A nanobody against CcdA: reading the interface edit by edit

The most distinctive feature of this site is a glutamate on a target helix. In the starting design, three neighboring binder residues all hydrogen-bond to it through their backbones, not their side chains. Around that acidic point lie several lysines, a few greasy side chains and the very end of the target chain. The target is the cytochrome c biogenesis protein CcdA from Pseudomonadota, and the binder is a nanobody, a single antibody domain that makes contact through three loops, CDR1, CDR2 and CDR3.

Both the structures and the outcomes here are computed, not measured: they are what a structure prediction model expects, and real binding may differ.

Target sequence: MKFIVIETTYPNLQQAKNLAEILLKNKFAACVQFQKIESTYVWEGKIENSHEILVSIKTISSFFDEIEKIIKKHHSYETPQIIATVINQGSKDYLEWVEKSLA
Starting nanobody sequence: QVQLVESGGGLVQAGGSLRLSCVVSGSDLDFVTLGWYRQAPGKQRELVAAIFPGGRTRYVDSVKGRFTISKDNAKKTVYLQMNSLKPEDTADYFCNLRDVLDTSIDVWGQGTQVTVSS

The two are predicted to dock like this:
Amino acid sequence: MKFIVIETTYPNLQQAKNLAEILLKNKFAACVQFQKIESTYVWEGKIENSHEILVSIKTISSFFDEIEKIIKKHHSYETPQIIATVINQGSKDYLEWVEKSLA
Amino acid sequence: QVQLVESGGGLVQAGGSLRLSCVVSGSDLDFVTLGWYRQAPGKQRELVAAIFPGGRTRYVDSVKGRFTISKDNAKKTVYLQMNSLKPEDTADYFCNLRDVLDTSIDVWGQGTQVTVSS
């Protein structure tokens, strides 16, 4: 079992909050955090710029597939960002809280 | 309206096997958490096994290696295969469905009795 942070993006805070509610109510995530970001990327040969909400999801690796399935169902983007970073270290009390918060 | 109907309970000798079935109507099984719970007389209802929408399974320690939860989306059925049954497995077994996308949907079946004799 590994603790992970899953990151995805949404065009606005309301869509990000809708995801968070589903994940928290089902105990697939312990904590969901939001950041306003600016994204720059290449699309159709041009550099594009957009404003988005970055969503950071605190969970464990065995829930990645559950969370991916939900994100894909409730995402306006055809290919949403869904990536995971392993939490190599965390305070003991916090990581225990994360585990206890999960189904 | 979502409804769950369990079947497959009965009397079985210790060491034997049973397969419980739970047929779901009024929902598909794509975005639901399905579970089997049990309740012995005078005891609290306890989780036995769960299967999550992405296929993750969870078992109570006392049944690990002996019980297997599975589902068939086409038949809208969730199963509990119970092997190496013990007298302490004697209980009413209940199927549960919780919709992941609509948390107001949390539905129970009426139960099926499993009795394991020595």
């Amino acid at each position: 079992m590994k603790f992970i942070v899953i990151e995805t993006t949404y065009p606005n805070l309301q869509q990000a909050k809708n995801l968070a509610e589903i994940l928290l109510k089902n105990k697939f995530a312990a904590c969901v955090q939001f950041q306003k970001i600016e994204s720059t990327y290449v699309w159709e040969g041009k550099i594009e710029n957009s404003h988005e909400i970055l969503v950071s999801i605190k969970t464990i690796s065995s829930f990645f597939d559950e969370i991916e399935k939900i994100i894909k169902k409730h995402h306006s983007y055809e290919t949403p960002q869904i990536i995971a970073t392993v939490i190599n270290q965390g305070s003991k009390d916090y990581l225990e809280w994360v585990e206890k918060s999960l189904a | 309206q979502v409804q769950l109907v369990e079947s497959g309970g009965g009397l079985v000798q210790a060491g034997g096997s049973l397969r419980l079935s739970c047929v779901v109507s009024g929902s598909d099984l794509d975005f639901v958490t399905l579970g089997w719970y049990r309740q012995a007389p005078g005891k609290q209802r306890e989780l036995v096994a769960a299967i999550f929408p992405g296929g993750r399974t969870r078992y109570v320690d006392s049944v690990k290696g002996r019980f297997t939860i599975s589902k068939d989306n086409a038949k809208k059925t969730v199963y509990l295969q119970m092997n190496s049954l013990k007298p302490e497995d004697t209980a009413d077994y209940f199927c549960n469905l919780r919709d992941v996308l609509d948390t107001s949907i949390d539905v129970w079946g009426q139960g099926t009795q499993v009795t394991v004799s020595s």

Residues are numbered sequentially along each chain, not by an antibody scheme. The glutamate is the target's Glu66. The binder's Gly54, Gly55 and Arg56 in CDR2 hydrogen-bond to it, Phe31 in CDR1 lies against the target's Lys69 and Lys73, and Val100 and Leu101 in CDR3 cover a patch around the target's Ile22, Asn26 and Ile70. Each mutant below is compared with the reference, the best design so far. A mutant that ranks better becomes the new reference.

1. The first mutant carries Phe52Val, in CDR2, and it ranks worse than the reference. In the reference, Phe52 rests against the target's Phe28, Glu66 and Ala103, bridging the glutamate and the chain end. With valine the model finds no placement it trusts, so the new contacts can't be read. A likely reason is size: valine is smaller and has no aromatic ring to set against Phe28.

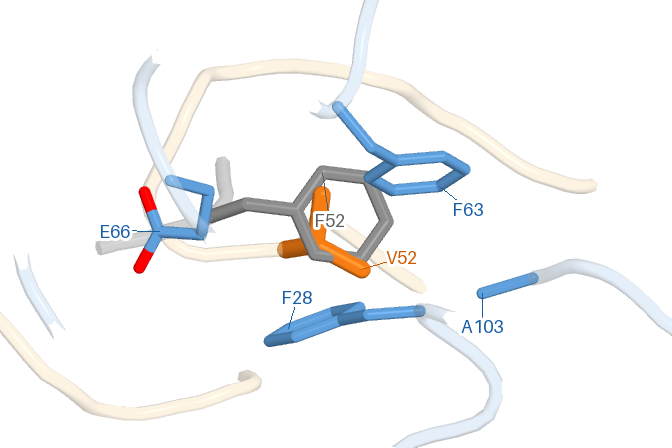
Phe52Val with the target's Phe28, Phe63, Glu66 and Ala103; the old side chain is gray, the new one orange and the target's residues blue. Here and below, any dashes link polar atoms that lie close in one sampled model; the text counts only contacts that most of the models share.

2. Asp99Tyr, at the start of the CDR3 contact region, ranks far worse. Asp99 has only a glancing contact with the target's Asn26, so little seems to be at stake there. Yet with tyrosine the predicted complex is no longer dependable. Tyrosine is much larger and lacks the negative charge, but the listed contacts don't explain so large a drop.

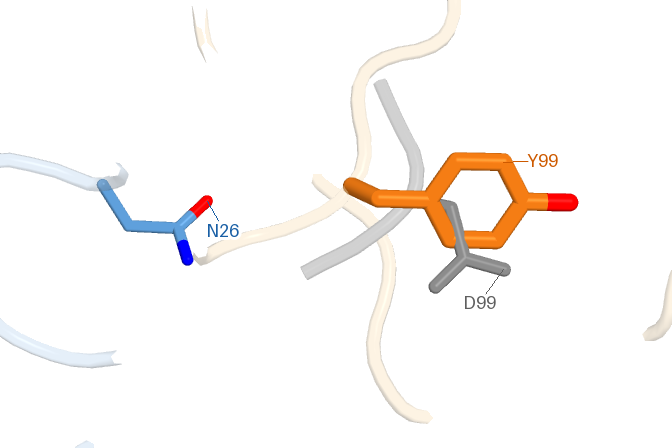
Asp99Tyr beside the target's Asn26, with the variant laid onto the earlier design's pose.

3. Phe52Tyr + Pro53Ser changes two neighbors in CDR2, and the pair ranks worse. Tyr52 still touches the target's Phe28 and Ala103 but no longer Glu66. Ser53 gives up Pro53's contact with Lys69 and hydrogen-bonds to Glu66 through both its backbone and its side chain. Meanwhile the backbone hydrogen bonds from Gly55 and Arg56 to Glu66 disappear, as does Leu101's contact with Ile22. The new polar bonds apparently don't repay those losses, though the two edits can't be judged separately.

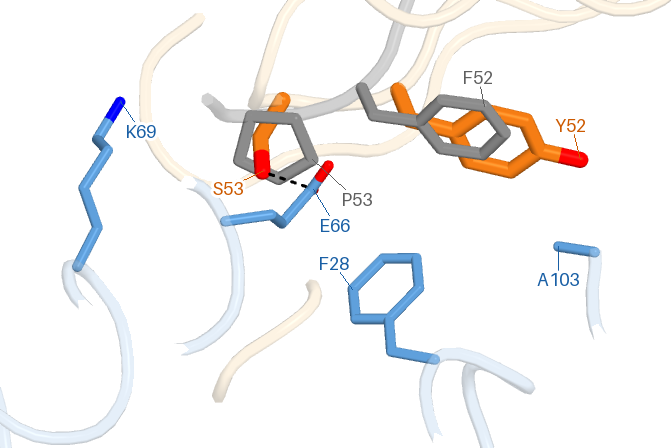
Phe52Tyr and Pro53Ser with the target's Phe28, Glu66, Lys69 and Ala103.

4. Phe31Gln + Leu101Ile pairs a CDR1 edit with a CDR3 edit and ranks far worse. Phe31 lies along the target's Lys69 and Lys73, while Leu101 covers Ile22, Lys73 and His74. The mutant gives no reliable pose, so neither new side chain can be placed. Glutamine is polar and has no ring, which may weaken the CDR1 contact, but the milder leucine-to-isoleucine swap could share the blame.

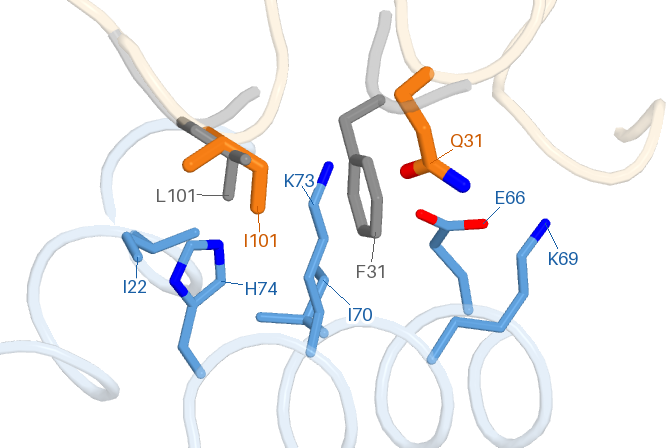
Phe31Gln and Leu101Ile with the target's Ile22, Glu66, Lys69, Ile70, Lys73 and His74.

5. Pro53Val + Gly55Tyr returns to CDR2, and this mutant ranks far worse. Pro53 sits against the target's Lys69, and Gly55 offers Glu66 a backbone hydrogen bond. After the edits the model can't settle the complex. Replacing a glycine, which has no side chain, with bulky tyrosine probably crowds the spot where the backbone meets Glu66. Still, the valine changed at the same time, so that remains a suspicion.

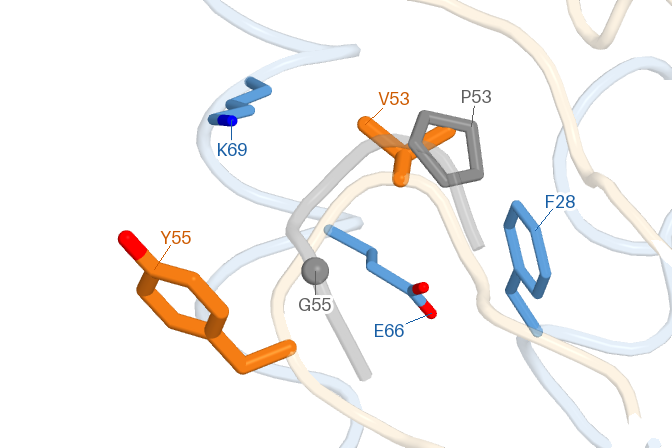
Pro53Val and Gly55Tyr with the target's Phe28, Glu66 and Lys69.

6. Gly54Asp + Val100Leu, one edit in CDR2 and one in CDR3, ranks far worse. Gly54 is another of the residues whose backbone bonds to the target's Glu66. Val100 makes a backbone hydrogen bond to Asn26 and touches Asn26, Phe28 and Ile70. The mutant's pose is too uncertain to show what replaces these contacts. Aspartate brings a negative charge close to the negative Glu66, a plausible source of repulsion, though the larger leucine may also matter.

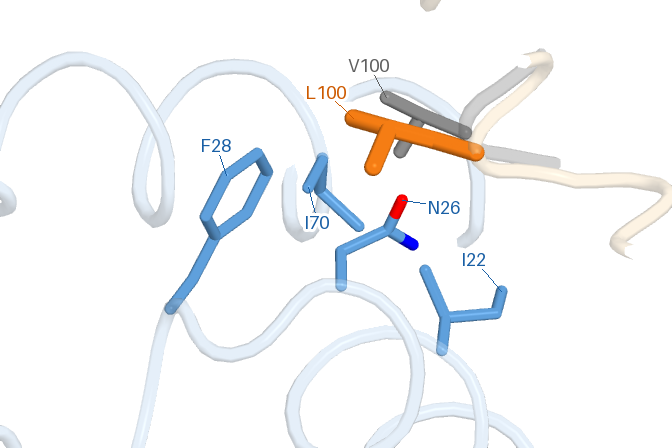
Val100Leu with the target's Ile22, Asn26, Phe28 and Ile70, with the variant laid onto the earlier design's pose.

7. Leu101Phe + Thr103Leu, both in CDR3, ranks better and becomes the new reference. Phe101 keeps Leu101's contacts with the target's Ile22, Lys73 and His74 and adds Ile70. Leu103 still lies against Lys25, as Thr103 did. Elsewhere, Asp30 gains a backbone hydrogen bond to Lys69, Phe52 reaches Phe63, and Pro53 moves from Lys69 to Phe28. The larger, aromatic Phe101 probably covers more of the greasy patch, but the trial doesn't separate its effect from that of Leu103.

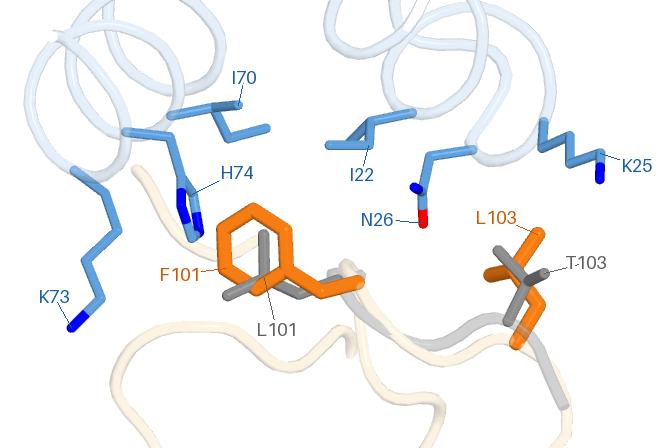
Leu101Phe and Thr103Leu with the target's Ile22, Lys25, Asn26, Ile70, Lys73 and His74.

8. Val100Pro + Phe101Met alters two adjacent CDR3 residues of the new reference and ranks far worse. Val100 holds the target's Asn26 through its backbone, and Phe101 spans Ile22, Ile70, Lys73 and His74. No trustworthy arrangement emerges for the mutant. Proline can't donate a backbone hydrogen bond and stiffens the chain, which may disturb this stretch. Methionine also removes the aromatic ring, so the fault can't be assigned to either edit.

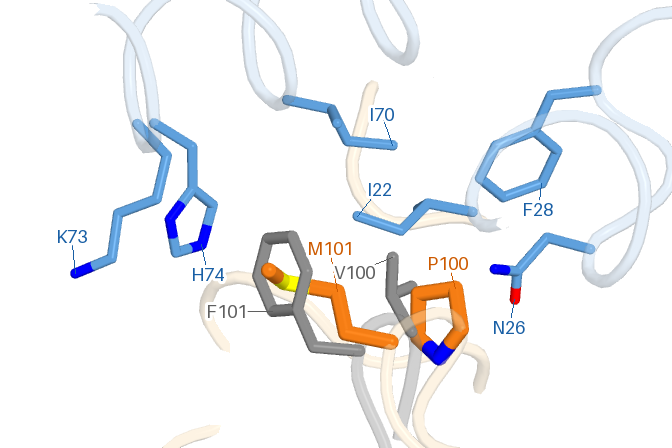
Val100Pro and Phe101Met with the target's Ile22, Asn26, Phe28, Ile70, Lys73 and His74, with the variant laid onto the earlier design's pose.

9. Phe52Tyr, now by itself, ranks worse. In this reference Phe52 touches the target's Phe28, Phe63, Glu66 and Ala103. Tyr52 keeps all of these except Phe63. The two side chains differ by a single hydroxyl group, so the added polarity is the likely cost: the hydroxyl gains no listed hydrogen bond, and a greasy contact is lost.

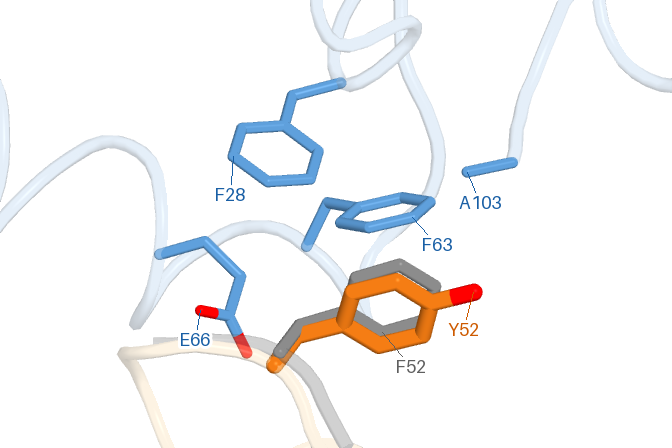
Phe52Tyr with the target's Phe28, Phe63, Glu66 and Ala103.

10. Gly55Asn + Val100Gly makes one CDR2 residue larger and one CDR3 residue smaller, and it ranks far worse. Gly55 gives its backbone hydrogen bond to the target's Glu66, while Val100 bonds to Asn26 and fills space beside Phe28 and Ile70. The model offers no dependable pose. Glycine at 100 has no side chain to provide that packing, which could explain part of the fall, with asparagine at 55 possibly adding to it.

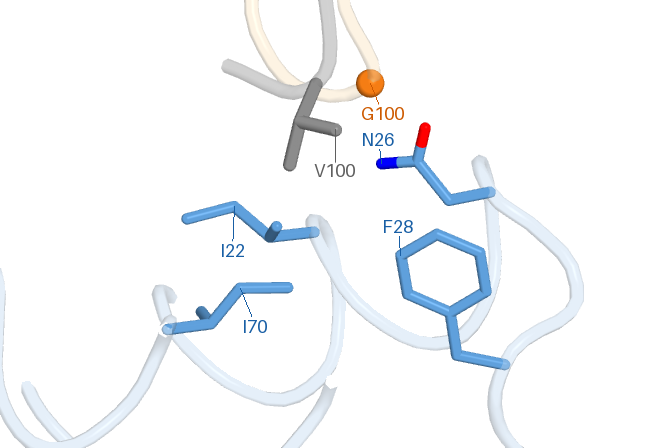
Val100Gly with the target's Ile22, Asn26, Phe28 and Ile70, with the variant laid onto the earlier design's pose.

11. Gly54His, a lone edit in CDR2, ranks far worse. Gly54 meets the target's Glu66 through its backbone, with no side chain in the way. Histidine might seem a fair partner for an acidic residue, yet the model can't place this mutant with confidence. The simplest inference is bulk: a ring at 54 probably doesn't fit where the loop runs close to the helix.

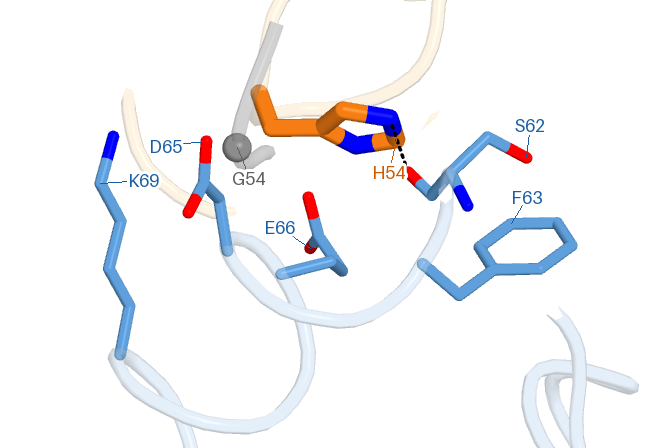
Gly54His with the target's Ser62, Phe63, Asp65, Glu66 and Lys69.

12. Asp30Glu + Arg58Lys keeps the charge at both positions, one in CDR1 and one in CDR2, and it ranks better, so both edits are carried forward. Asp30 had reached the target's Lys69 through a backbone hydrogen bond; Glu30 forms a salt bridge with that lysine instead. Lys58 keeps Arg58's contact with Ala103. The extra length of glutamate may help it meet Lys69, although the pair was tried only together.

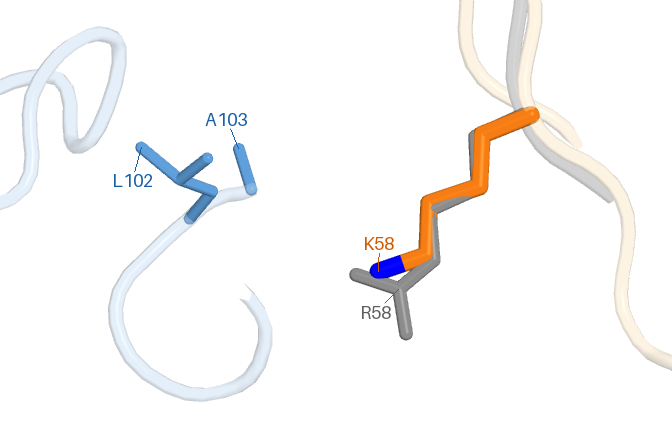
Arg58Lys with the target's Leu102 and Ala103.

13. Gly55Ile + Phe101Tyr, split between CDR2 and CDR3, ranks far worse. Gly55 bonds to the target's Glu66 through its backbone, and Phe101 covers Ile22, Ile70, Lys73 and His74. The predicted pose is too unsure to compare contacts. Isoleucine puts a branched side chain where there was none, a probable source of crowding, while tyrosine adds a polar group over a mostly greasy patch. Either could be responsible.

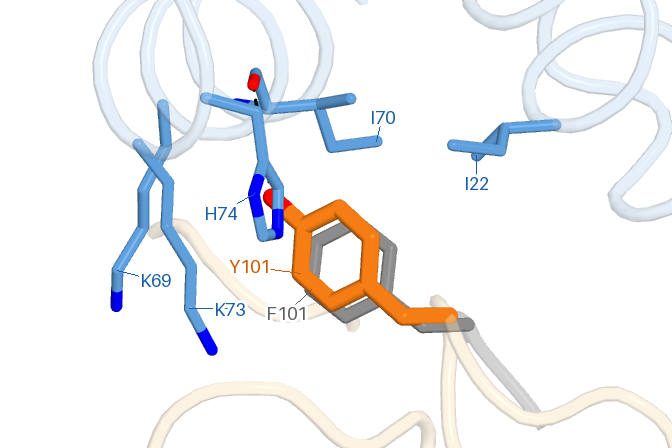
Phe101Tyr with the target's Ile22, Lys69, Ile70, Lys73 and His74.

14. Gly54Ala, again a single edit in CDR2, ranks far better and becomes the reference. Ala54 keeps the backbone hydrogen bond to the target's Glu66 and adds contacts with Asp65, Glu66 and Lys69. Around it, Phe31 gains Ile70, Pro53 returns to Lys69, and Arg56 touches Glu66, while Phe52 lets go of Phe63 and Pro53 of Phe28 and Glu66. Alanine's one methyl group seems small enough to fit and large enough to fill a gap.

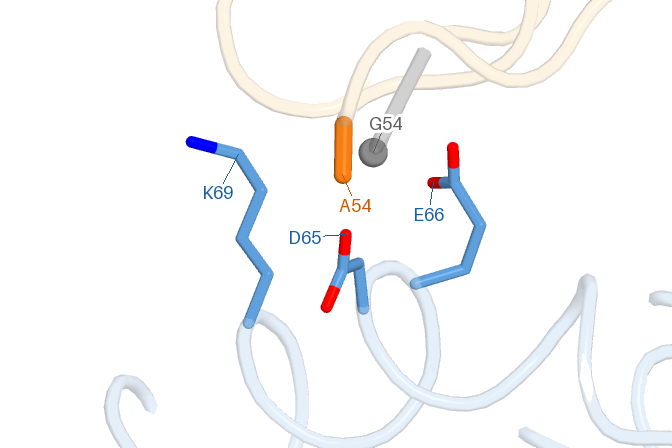
Gly54Ala with the target's Asp65, Glu66 and Lys69.

15. Glu30Ile + Phe101Leu, in CDR1 and CDR3, ranks far worse. Ile30 loses the salt bridge to the target's Lys69 and hardly meets it at all. Leu101 holds on to Lys73 and His74 but drops Ile22 and Ile70. Phe31 also loses Ile70, and Ala54 loses Lys69, against small gains by Phe52 on Phe63 and Val100 on Phe28. Lost charge pairing and lost greasy cover both fit the result, and their shares are unknown.

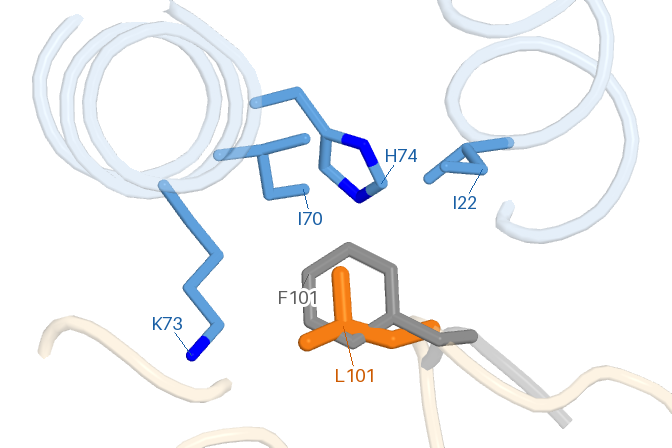
Phe101Leu with the target's Ile22, Ile70, Lys73 and His74.

16. Arg56Ser, in CDR2, ranks about the same, and the reference stays in place. Arg56 has many contacts: its side chain hydrogen-bonds to the target's Ser62 and to the backbone of Ala103, and it packs against Ser62, Phe63 and Glu66. Ser56 gives up much of that, but its side chain bonds to Glu66 and to the backbone of Ser62. The backbone hydrogen bond to Glu66 survives. These new polar contacts probably offset the loss of reach.

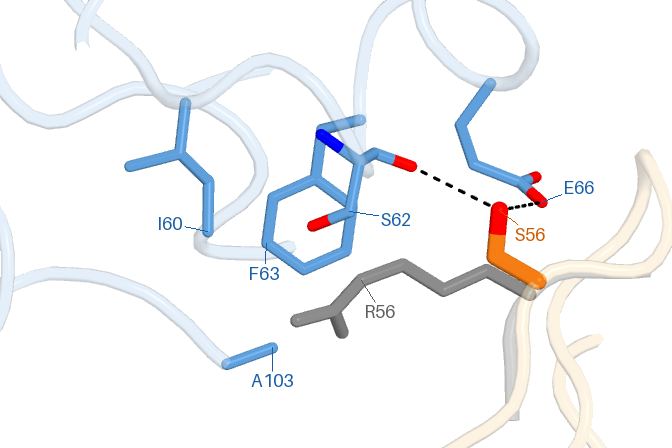
Arg56Ser with the target's Ile60, Ser62, Phe63, Glu66 and Ala103.

17. Ala54Val + Phe101Gly, in CDR2 and CDR3, ranks far worse. Val54 retains every contact of Ala54: the target's Asp65, Glu66 and Lys69, plus the backbone hydrogen bond to Glu66. Gly101, by contrast, loses Ile22, Ile70 and Lys73 and only grazes His74. The missing aromatic side chain is the more visible loss, but valine was never tested apart from it.

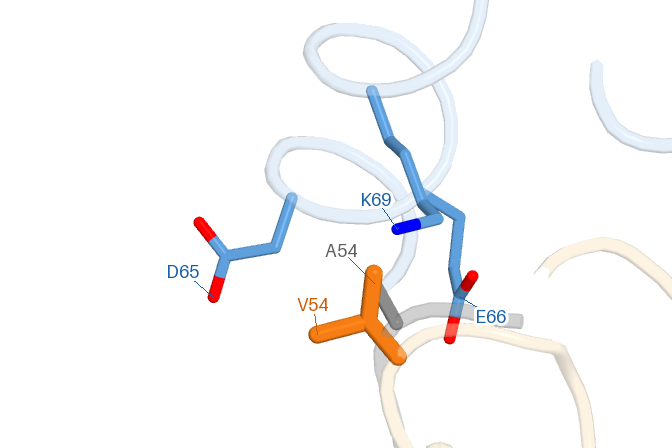
Ala54Val with the target's Asp65, Glu66 and Lys69.

18. Pro53Met, alone in CDR2, ranks worse. On paper Met53 does more than Pro53: it touches the target's Glu66 and Ile70 as well as Lys69, and it adds a backbone hydrogen bond to Lys69. However, Phe31 loses Ile70, Ala54 loses Lys69, and Arg56 loses its packing on Glu66. The longer side chain may displace its neighbors, though other contacts are gained, and the tally doesn't settle the matter.

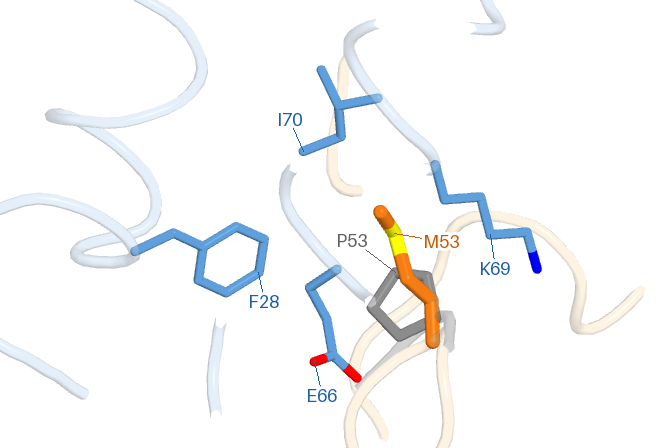
Pro53Met with the target's Phe28, Glu66, Lys69 and Ile70.

19. Gly55Leu + Arg56Pro changes two adjoining CDR2 residues and ranks far worse. Both normally hydrogen-bond to the target's Glu66 through their backbones, and Arg56 also reaches Ser62, Phe63 and Ala103. No credible pose results. Since serine at 56 costs little, losing arginine's side chain is unlikely to be the whole story; proline's constrained backbone or leucine's bulk at 55 may be to blame.

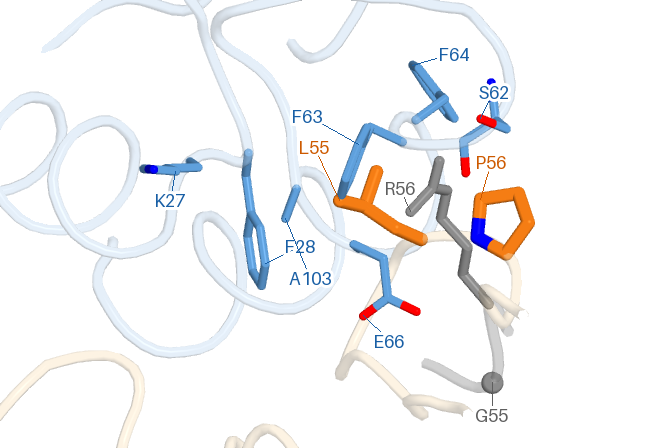
Gly55Leu and Arg56Pro with the target's Lys27, Phe28, Ser62, Phe63, Phe64, Glu66 and Ala103, with the variant laid onto the earlier design's pose.

The best design overall is therefore the reference set by Gly54Ala. Relative to the start it carries Asp30Glu, Gly54Ala, Arg58Lys, Leu101Phe and Thr103Leu, and it ranks far better.

Final nanobody sequence: QVQLVESGGGLVQAGGSLRLSCVVSGSDLEFVTLGWYRQAPGKQRELVAAIFPAGRTKYVDSVKGRFTISKDNAKKTVYLQMNSLKPEDTADYFCNLRDVFDLSIDVWGQGTQVTVSS

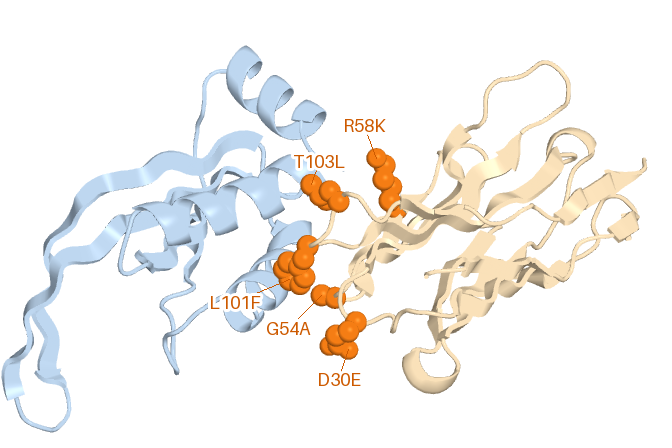
The whole final complex, with the target in pale blue, the binder in pale orange and the side chains that differ from the start as orange spheres.

What this target wants from a binder

The predictions favor a CDR2 loop that meets the target's Glu66 with its backbone. At 54 they favor a very small side chain: alanine ranks far better than glycine, and histidine far worse. Aspartate and valine also appear in losing mutants there, but each had a partner edit. At 55, glycine looks best left alone. Every larger replacement ranks far worse, though always in company. Position 56 is more forgiving, since serine does about as well as arginine, while proline is best avoided, with the doubt that it came alongside an edit at 55.

At 52 the predictions favor phenylalanine, as valine and tyrosine each rank worse alone. Proline suits 53 better than methionine does, and serine and valine there appear only in losing pairs.

In CDR3, a large aromatic, greasy side chain at 101 appears to suit the patch of Ile22, Ile70, Lys73 and His74. Phenylalanine arrived with Leu103, and its replacements were all tested in pairs, so the case is strong but not isolated. Valine at 100 is worth keeping for the same qualified reason, and Asp99 should not become tyrosine, even though its contacts don't say why.

Toward Lys69, the predictions favor an acidic residue at 30, preferably glutamate, and an aromatic one at 31, again with evidence only from paired edits. Lysine at 58 and leucine at 103 are compatible with the best design, but their own contributions remain unknown. The broad lesson is to keep the loop slim at Glu66, place greasy bulk on the CDR3 patch, and offer negative charge to Lys69.